# Side-chain substitutions at the interface of a nanobody and a Pcc1-like subunit

The binder covers a surface of the KEOPS complex Pcc1-like subunit from Thermoprotei where a helix runs beside a β-strand. The helix presents a largely hydrophobic face, while the strand offers exposed backbone groups among charged and nonpolar side chains. All effects on binding described here, like the structures behind them, are computed rather than measured.

Target sequence: MYETKIIVKEIDERLIDTLYRSLLPEIMNPPNTKRSIAEIYRESDDITIIIRSKDLSSHRAALNTYLYLLNAVLSSINFLKSFHIDLDK

Starting nanobody (VHH) sequence: DVQLVESGGGLVQAGGSLRVSCAASGRTRNILLSGWFRQAPGKEREFVAAIVWAVGSTYYADSVKGRFTISRDSAKNTVYLQMNSLKPEDTAVYYCAATNTFRRLKVPIQEGYKYWGQGTQVTVSS

In silico complex, binder last:
């Protein structure tokens, strides 16, 4: 059994709904429920994702999926901030 | 730090309808999942329905599918259970539950829920 915790700390309130809408569909309907499962937990301004898998191959696939989803959301906000900074010039 | 209060229970004839409500107060913005469980005398508490707040997805026990509808009103921090086509077998104390965690396999399991109400009695007569 393999386990990884991903902790996203001090999340901007504006990101919360976007993170849930990106992550929850995968957690709710994972493509291989027998090999990997995940849960999501909120405490204050932190969100924790816990991934558990039966084998390393399934674990790496699941982890890559969640890291991809997180990067897409976090890069979108960073993109918007970068775009905003360029406009202020 | 989250308080849940149920209301709307009562006596209803078989085939009738009833809506129960669960109002949340306190640190409600951490709630990810809310649900309803019920317990008849001498039986274990069993899952009825759940709703995922952020996306609105719902889960139902097979025994209530097509008859019960769970919904939410985010402005009021309130979850509803509309119960239609009620049967004497639906007689129970109905408990509202909520949690700051989502794990798909724990949705129908009472240990997956951190906060609980005191319950409201629903009685369905023949």
């Amino acid at each position: 059994m393999y386990e990884t915790k991903i902790i996203v700390k001090e999340i901007d309130e504006r990101l919360i709904d976007t993170l849930y809408r990106s992550l929850l569909p995968e957690i709710m309907n994972p493509p291989n429920t027998k090999r990997s499962i995940a849960e999501i937990y909120r405490e204050s301004d932190d969100i924790t994702i816990i991934i558990r898998s039966k084998d390393l191959s399934s674990h790496r696939a699941a982890l890559n999926t969640y890291l991809y989803l997180l990067n897409a959301v976090l890069s979108s906000i960073n993109f918007l901030k970068s775009f905003h900074i360029d406009l202020d010039k | 730090d989250v308080q849940l209060v149920e209301s709307g229970g009562g006596l209803v004839q078989a085939g009738g309808s009833l809506r129960v409500s669960c109002a949340a107060s306190g640190r409600t913005r951490n709630i990810l999942l809310s649900g309803w469980f019920r317990q008849a005398p001498g039986k274990e508490r069993e899952f009825v329905a759940a709703i995922v707040w952020a996306v609105g997805s719902t889960y139902y026990a097979d025994s209530v599918k097509g008859r019960f509808t769970i919904s939410r009103d985010s402005a009021k921090n309130t979850v509803y259970l509309q119960m239609n086509s009620l049967k004497p077998e639906d007689t129970a104390v109905y408990y509202c539950a909520a949690t700051n965690t989502f794990r798909r396999l724990k949705v129908p399991i009472q240990e997956g829920y951190k906060y609980w109400g005191q319950g409201t009695q629903v009685t369905v007569s023949s």

Residues are numbered sequentially along each chain, without an antibody numbering scheme. Every substitution is in the binder, and each mutant is built on and compared with the running best, initially the starting design.

## CDR1 and the patch around target Y20

The L32Q mutant is predicted to underperform the running best by a wide margin. In the starting design, L32 of CDR1 rests against target Y20 and I40, spanning helix and strand. With glutamine there, the binder cannot be placed reliably, so no new contacts can be described. A polar amide probably suits this hydrophobic patch poorly, and leucine is kept.

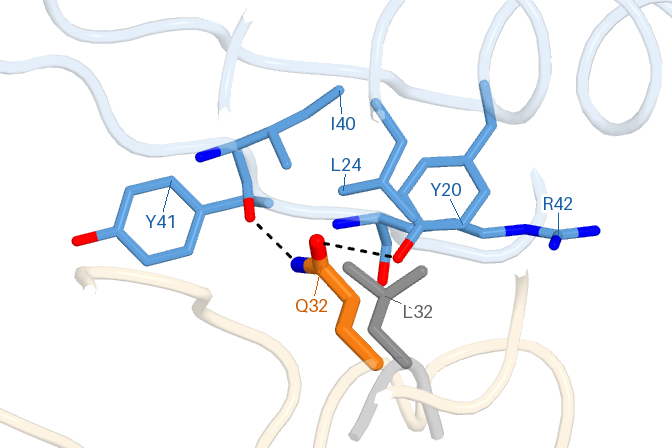
L32Q beside target Y20, L24 and I40, with the old side chain in gray, the new one in orange and target residues in blue. The close-ups each come from a single predicted structure, whose polar contacts are dashed; the text goes by what most predictions agree on, which may be fewer bonds.

With L32P/L105N on the binder, predicted affinity falls far below that of the running best. Proline replaces the leucine that meets target Y20 and I40, whereas L105 of CDR3 has no consistent target contact to lose. No dependable bound arrangement emerges. Proline may both reduce hydrophobic contact and distort CDR1, but its effect cannot be separated from that of L105N.

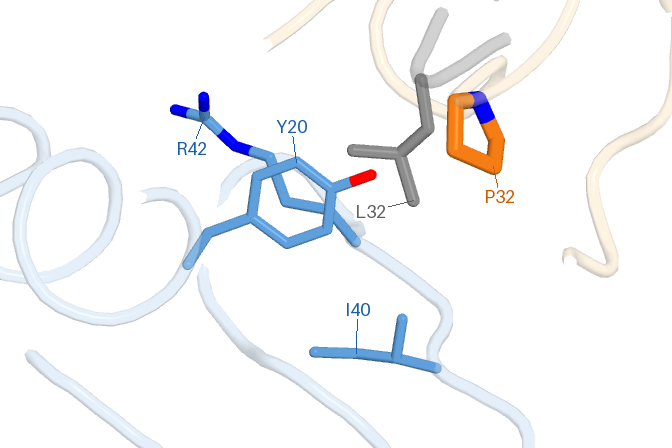
L32P with target Y20, I40 and R42.

For L32N/F102Y, modelled binding goes down sharply. Before the change, F102 of CDR3 lies against target L24, I27 and M28 and forms a main-chain hydrogen bond with target I40. The mutant's placement is too uncertain to show what either new residue does. Loss of L32 is common to the mutants so far, making it a plausible cause, and the starting design remains the running best.

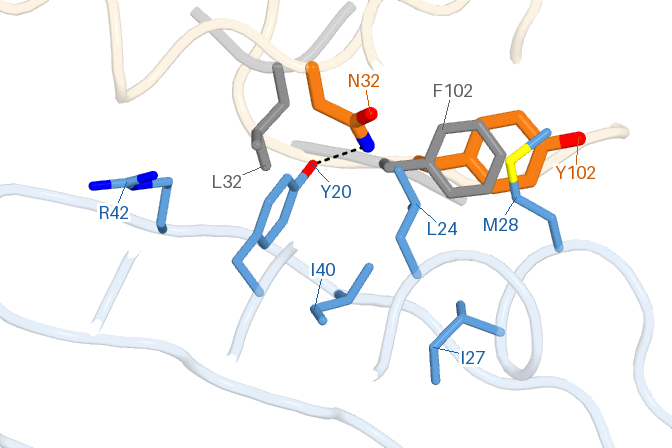
L32N/F102Y with target Y20, L24, I27, M28 and I40.

## CDR3 and its neighbours along the target strand

R103N is predicted to outperform the running best. Binder R103 touches target E39 but also sits near the positive charge of target R52. Asparagine keeps the E39 contact without bringing like charges together, so relief of repulsion is a likely contributor. A nearby glutamate does not by itself make arginine a good fit, because other surrounding charges also count. R103N is carried forward.

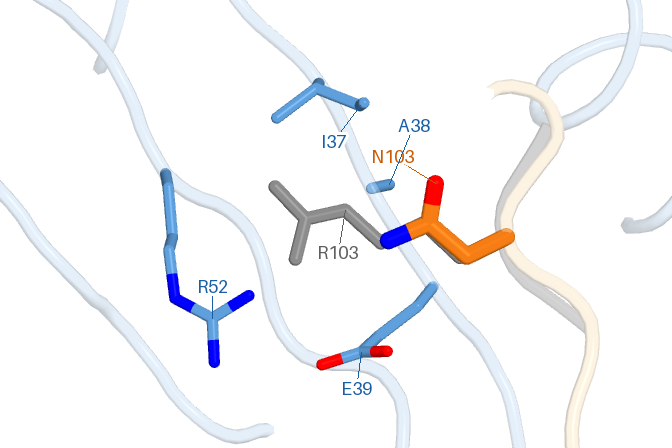
R103N with target I37, A38, E39 and R52.

In the N100L/F102Y mutant, computed affinity is greatly decreased relative to the running best. Binder N100 pairs with the main chain of target R42 and makes a further hydrogen bond to that backbone. Leucine loses this bonding and only grazes target I40, Y41 and R42, while Y102 preserves the contacts of phenylalanine. Binder T101 gains contact with target E39, but binder R29 loses its hydrogen bond to target R42 and binder A54 leaves target Y20. The pattern points toward disrupted strand pairing, without isolating N100L.

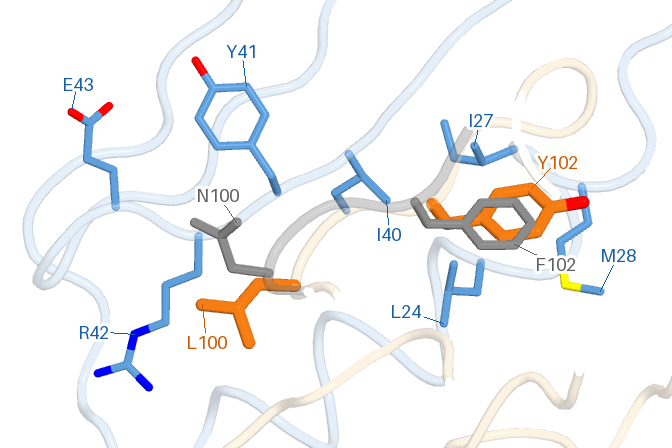
N100L/F102Y with target L24, I27, M28, I40, Y41 and R42.

With N103T, predicted binding goes down. Threonine stays against target E39, as asparagine does, and adds a hydrogen bond to the backbone of target A38. These contacts do not explain the decline. Since both residues are neutral, charge cannot be all that matters at this position, and N103 is retained.

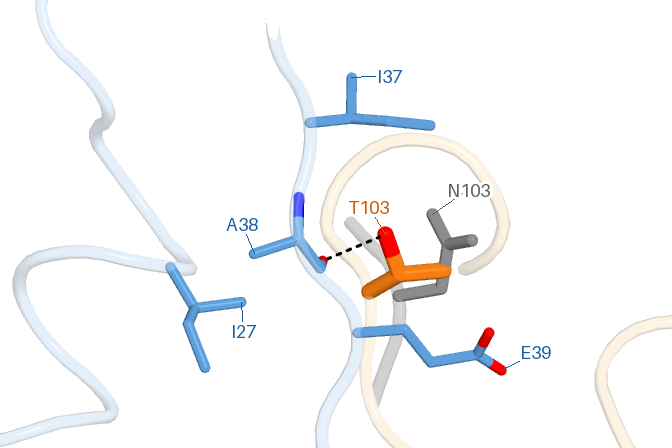
N103T with target I27, I37, A38 and E39.

The N30L/S57D mutant is expected to underperform the running best. N30 of CDR1 only brushes target R42, E43 and S44, and leucine settles more closely against R42 and E43. In CDR2, aspartate turns the marginal contact of S57 with target M28 into a fuller one. The closer contacts may be chemically mismatched, with a hydrocarbon among charges and a carboxylate against methionine, although either substitution could be responsible.

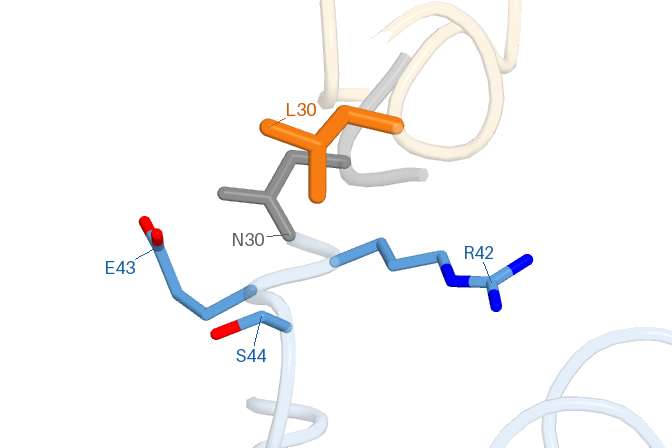
N30L with target R42, E43 and S44.

With A54S/N100L on the binder, modelled affinity drops far below that of the running best. Position 54 of CDR2 trades contact with target Y20 for a backbone hydrogen bond to target R21. L100 again gives up the bonds to target R42, binder R29 again loses its own bond there, and binder T101 again reaches target E39. The same changes recurring with a different partner substitution strengthen the inference that N100 holds the binder to the strand.

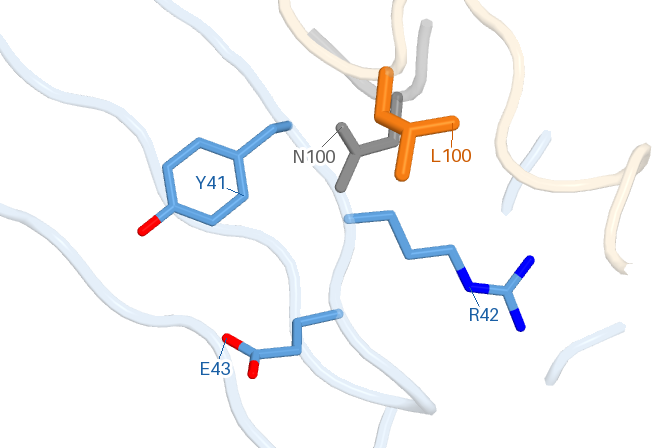
N100L with target Y41, R42 and E43.

For N30D/T101G, computed binding goes up. D30 forms a salt bridge with target R42, which N30 only skims. Glycine gives up the contact of T101 with target Y41, leaving a faint touch on I40 and Y41. Binder N103 gains a hydrogen bond to target E39, and binder L32 shifts from target I40 to L24. Charge complementarity and a more accommodating CDR3 backbone may both contribute, though their shares are unknown. Both substitutions join R103N in the running best.

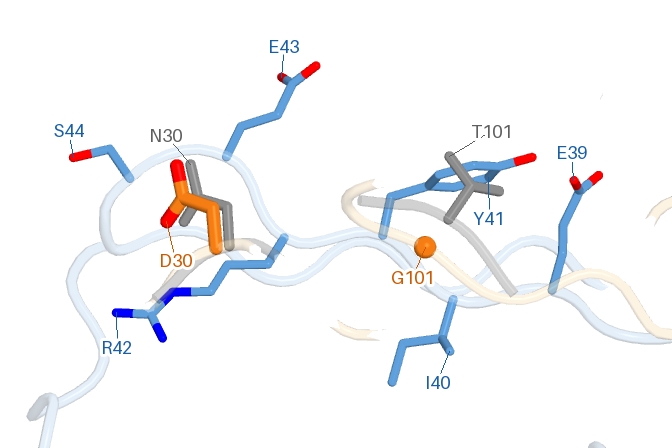
N30D/T101G with the target segment from E39 to S44.

## The helix face from target Y20 to M28

S57L is predicted to underperform the running best severely. Serine and leucine both contact target M28, but in the mutant, R104 of CDR3 leaves target P30 and leans on M28. Although leucine would seem a natural partner for methionine, its bulk may disturb the neighbouring contacts. These modest shifts do not readily account for so large a loss, and S57 is kept.

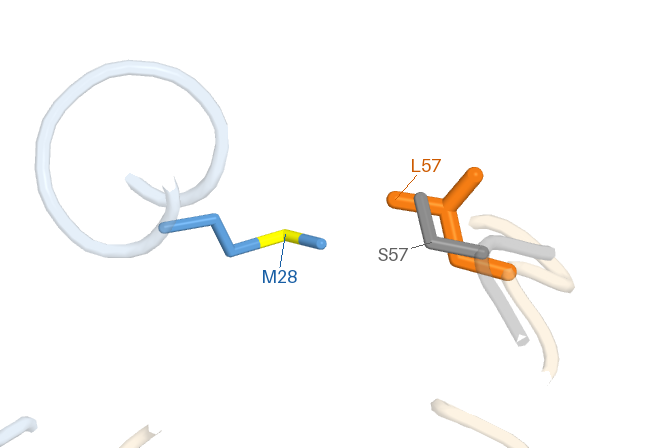
S57L with target M28.

In the V52K/F102Y mutant, expected affinity is greatly decreased relative to the running best. V52 of CDR2 sits at the fringe of target L24 and M28, while binder F102 meets target I27 and M28 and bonds to the I40 backbone. The mutant yields no trustworthy complex. A long, charged lysine may be hard to accommodate beside this nonpolar surface, but the pair does not establish that alone.

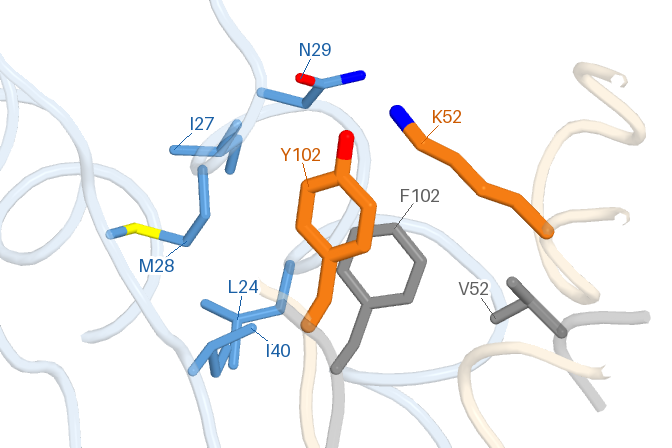
V52K/F102Y with target L24, I27, M28, N29 and I40.

With L32N/G101A, predicted binding goes down steeply. N32 keeps contact with target Y20 but loses L24, and the methyl group of A101 meets target Y41. The salt bridge from binder D30 to target R42 disappears, as does the contact of binder A54 with target Y20. New interactions of binder V52, N100 and K106 with target M28, E43 and E39, respectively, do not compensate. The result fits a preference for leucine at position 32, though alanine may also carry a cost.

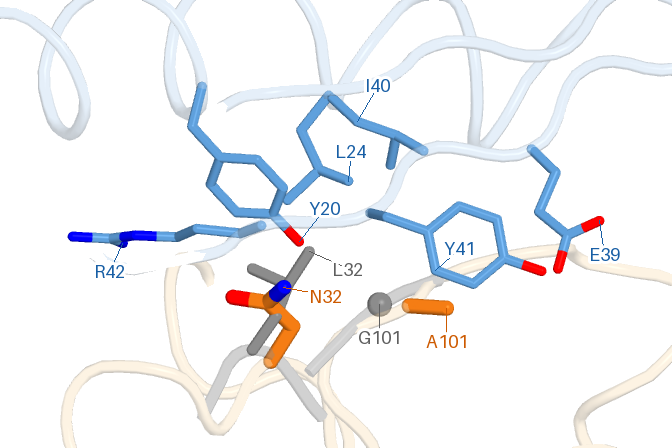
L32N/G101A with target Y20, L24, I40, Y41 and R42.

Assessed alone, F102Y is predicted to perform much like the running best. Tyrosine retains the contacts with target I27 and M28 and the main-chain bond to I40, and also reaches L24. The site appears to accept either aromatic ring. This suggests that the earlier losses involving F102Y stem mainly from the accompanying substitutions, most directly V52K, which shares this background. The running best keeps F102.

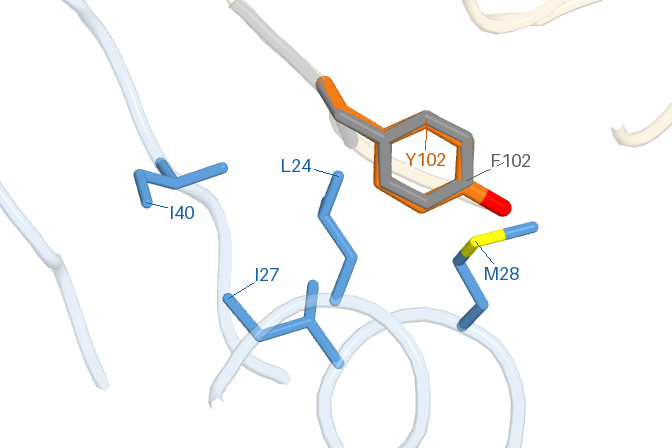
F102Y with target L24, I27, M28 and I40.

## The interface rim and the central strand

With R27K/R104S on the binder, computed affinity roughly matches that of the running best. R27 of CDR1 scarcely reaches target S44, and lysine has no lasting contact. Binder R104 hydrogen-bonds to the backbone of target M28 and lies along P30, T33 and I37, whereas serine touches only M28 and P30. Elsewhere, binder D30 exchanges its salt bridge for contact with target E43, binder L32 moves from target L24 to I40 and Y41, and binder F102 loses target I27. The interface seems able to absorb this rearrangement, but neither substitution is carried forward.

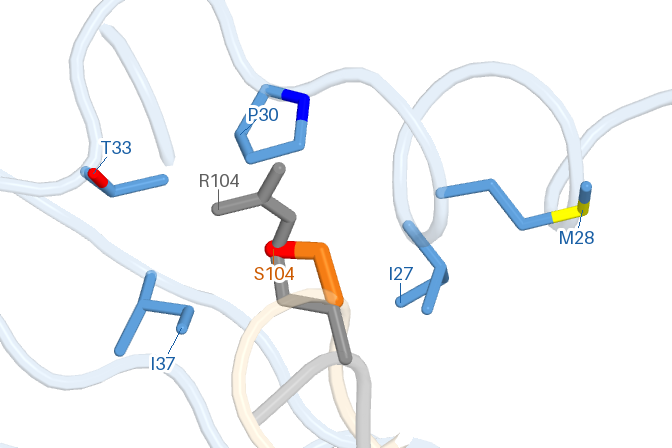
R104S with target M28, P30, T33 and I37.

For G101S, modelled binding goes down by a large margin. Serine presses against target Y41, which glycine hardly contacts. Binder L32, N103 and R104 lose, respectively, the contact with target L24, the hydrogen bond to E39 and the contact with P30. Gains elsewhere, including a salt bridge from binder K106 to target E39, do not offset this. As a lone substitution, G101S shows that glycine matters in this background, perhaps because it permits a backbone shape that positions the surrounding residues well.

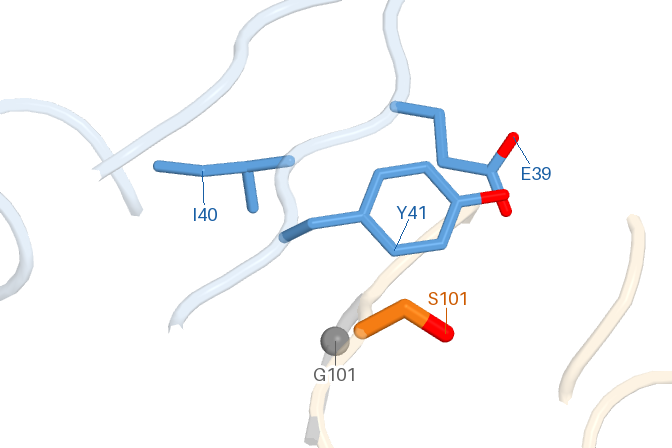
G101S with target E39, I40 and Y41.

The R29N/S57Y mutant is predicted to fall far short of the running best. Asparagine keeps the backbone hydrogen bond from position 29 to target R42 but loses the arginine's contact and salt bridge with target E13. Y57 remains against target M28, while binder R104 loses target P30, as it does with S57L. Both the missing charge pair and the added bulk at position 57 are plausible causes.

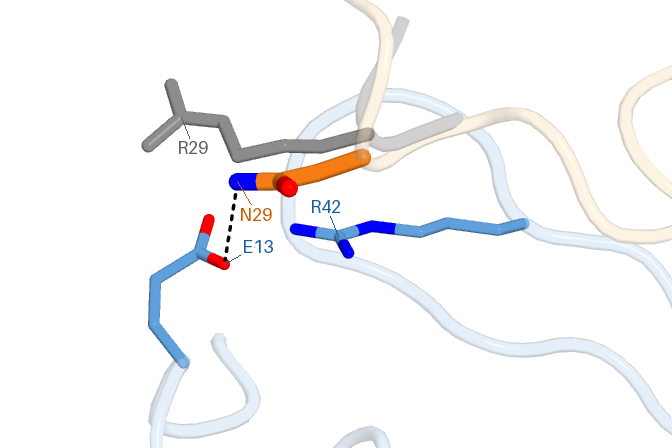
R29N with target E13 and R42.

With G101F/F102Q on the binder, predicted affinity is greatly decreased relative to the running best. A large ring replaces the glycine beside target I40 and Y41, and a polar amide replaces the ring that covers target I27 and M28. The bound geometry is too uncertain to assign new contacts. Crowding at the strand, loss of hydrophobic contact with the helix, or both could be responsible, and neither substitution is kept.

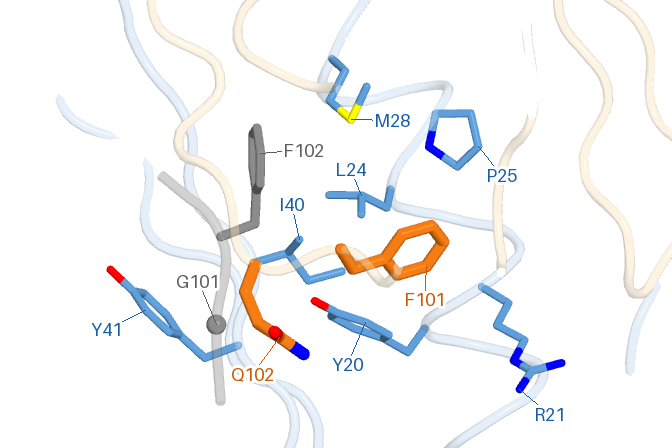
G101F/F102Q with target Y20, L24, M28, I40 and Y41.

## The complete interface

The overall best design is N30D/T101G/R103N. It is predicted to bind far better than the starting nanobody, and its interface is modelled with confidence.

Final nanobody sequence: DVQLVESGGGLVQAGGSLRVSCAASGRTRDILLSGWFRQAPGKEREFVAAIVWAVGSTYYADSVKGRFTISRDSAKNTVYLQMNSLKPEDTAVYYCAATNGFNRLKVPIQEGYKYWGQGTQVTVSS

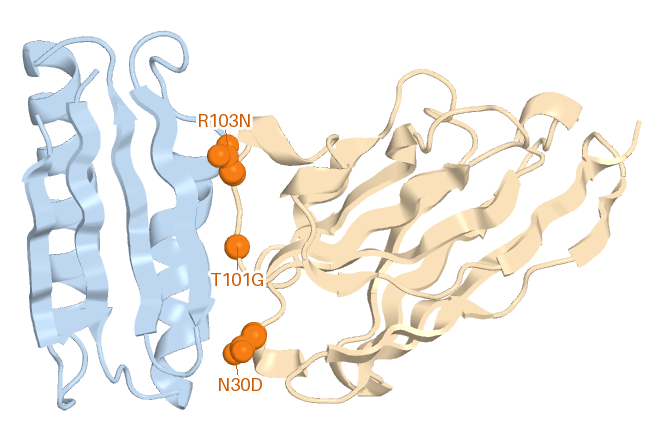
The whole final complex, with the target in pale blue, the binder in pale orange and the side chains changed by N30D/T101G/R103N as orange spheres.

## What this target wants from a binder

Along the target strand, the predictions favor main-chain pairing, with binder N100 bonded to target R42 and binder F102 to target I40. Between them, glycine is preferred to serine, and mutants that replace it with alanine or phenylalanine alongside other substitutions also fare badly. At position 103, facing target E39, asparagine is favored over both arginine and threonine.

On the helix, the predictions favor leucine at binder position 32 against target Y20 and L24, and phenylalanine or tyrosine at 102 against target I27 and M28. Binder A54, V55, S57 and Y59 complete the coverage of this face, with position 57 best left small and neutral. Among charged contacts, the favored design pairs binder R29 with target E13 and binder D30 with target R42, although neither pairing is tested in isolation.

The predictions argue against polar residues or proline at binder position 32, lysine at 52, bulk at 57, leucine at 100 and a positive charge close to target R52. An added contact is not enough to justify a substitution, since several mutants gain hydrogen bonds or salt bridges and are still predicted to bind more weakly.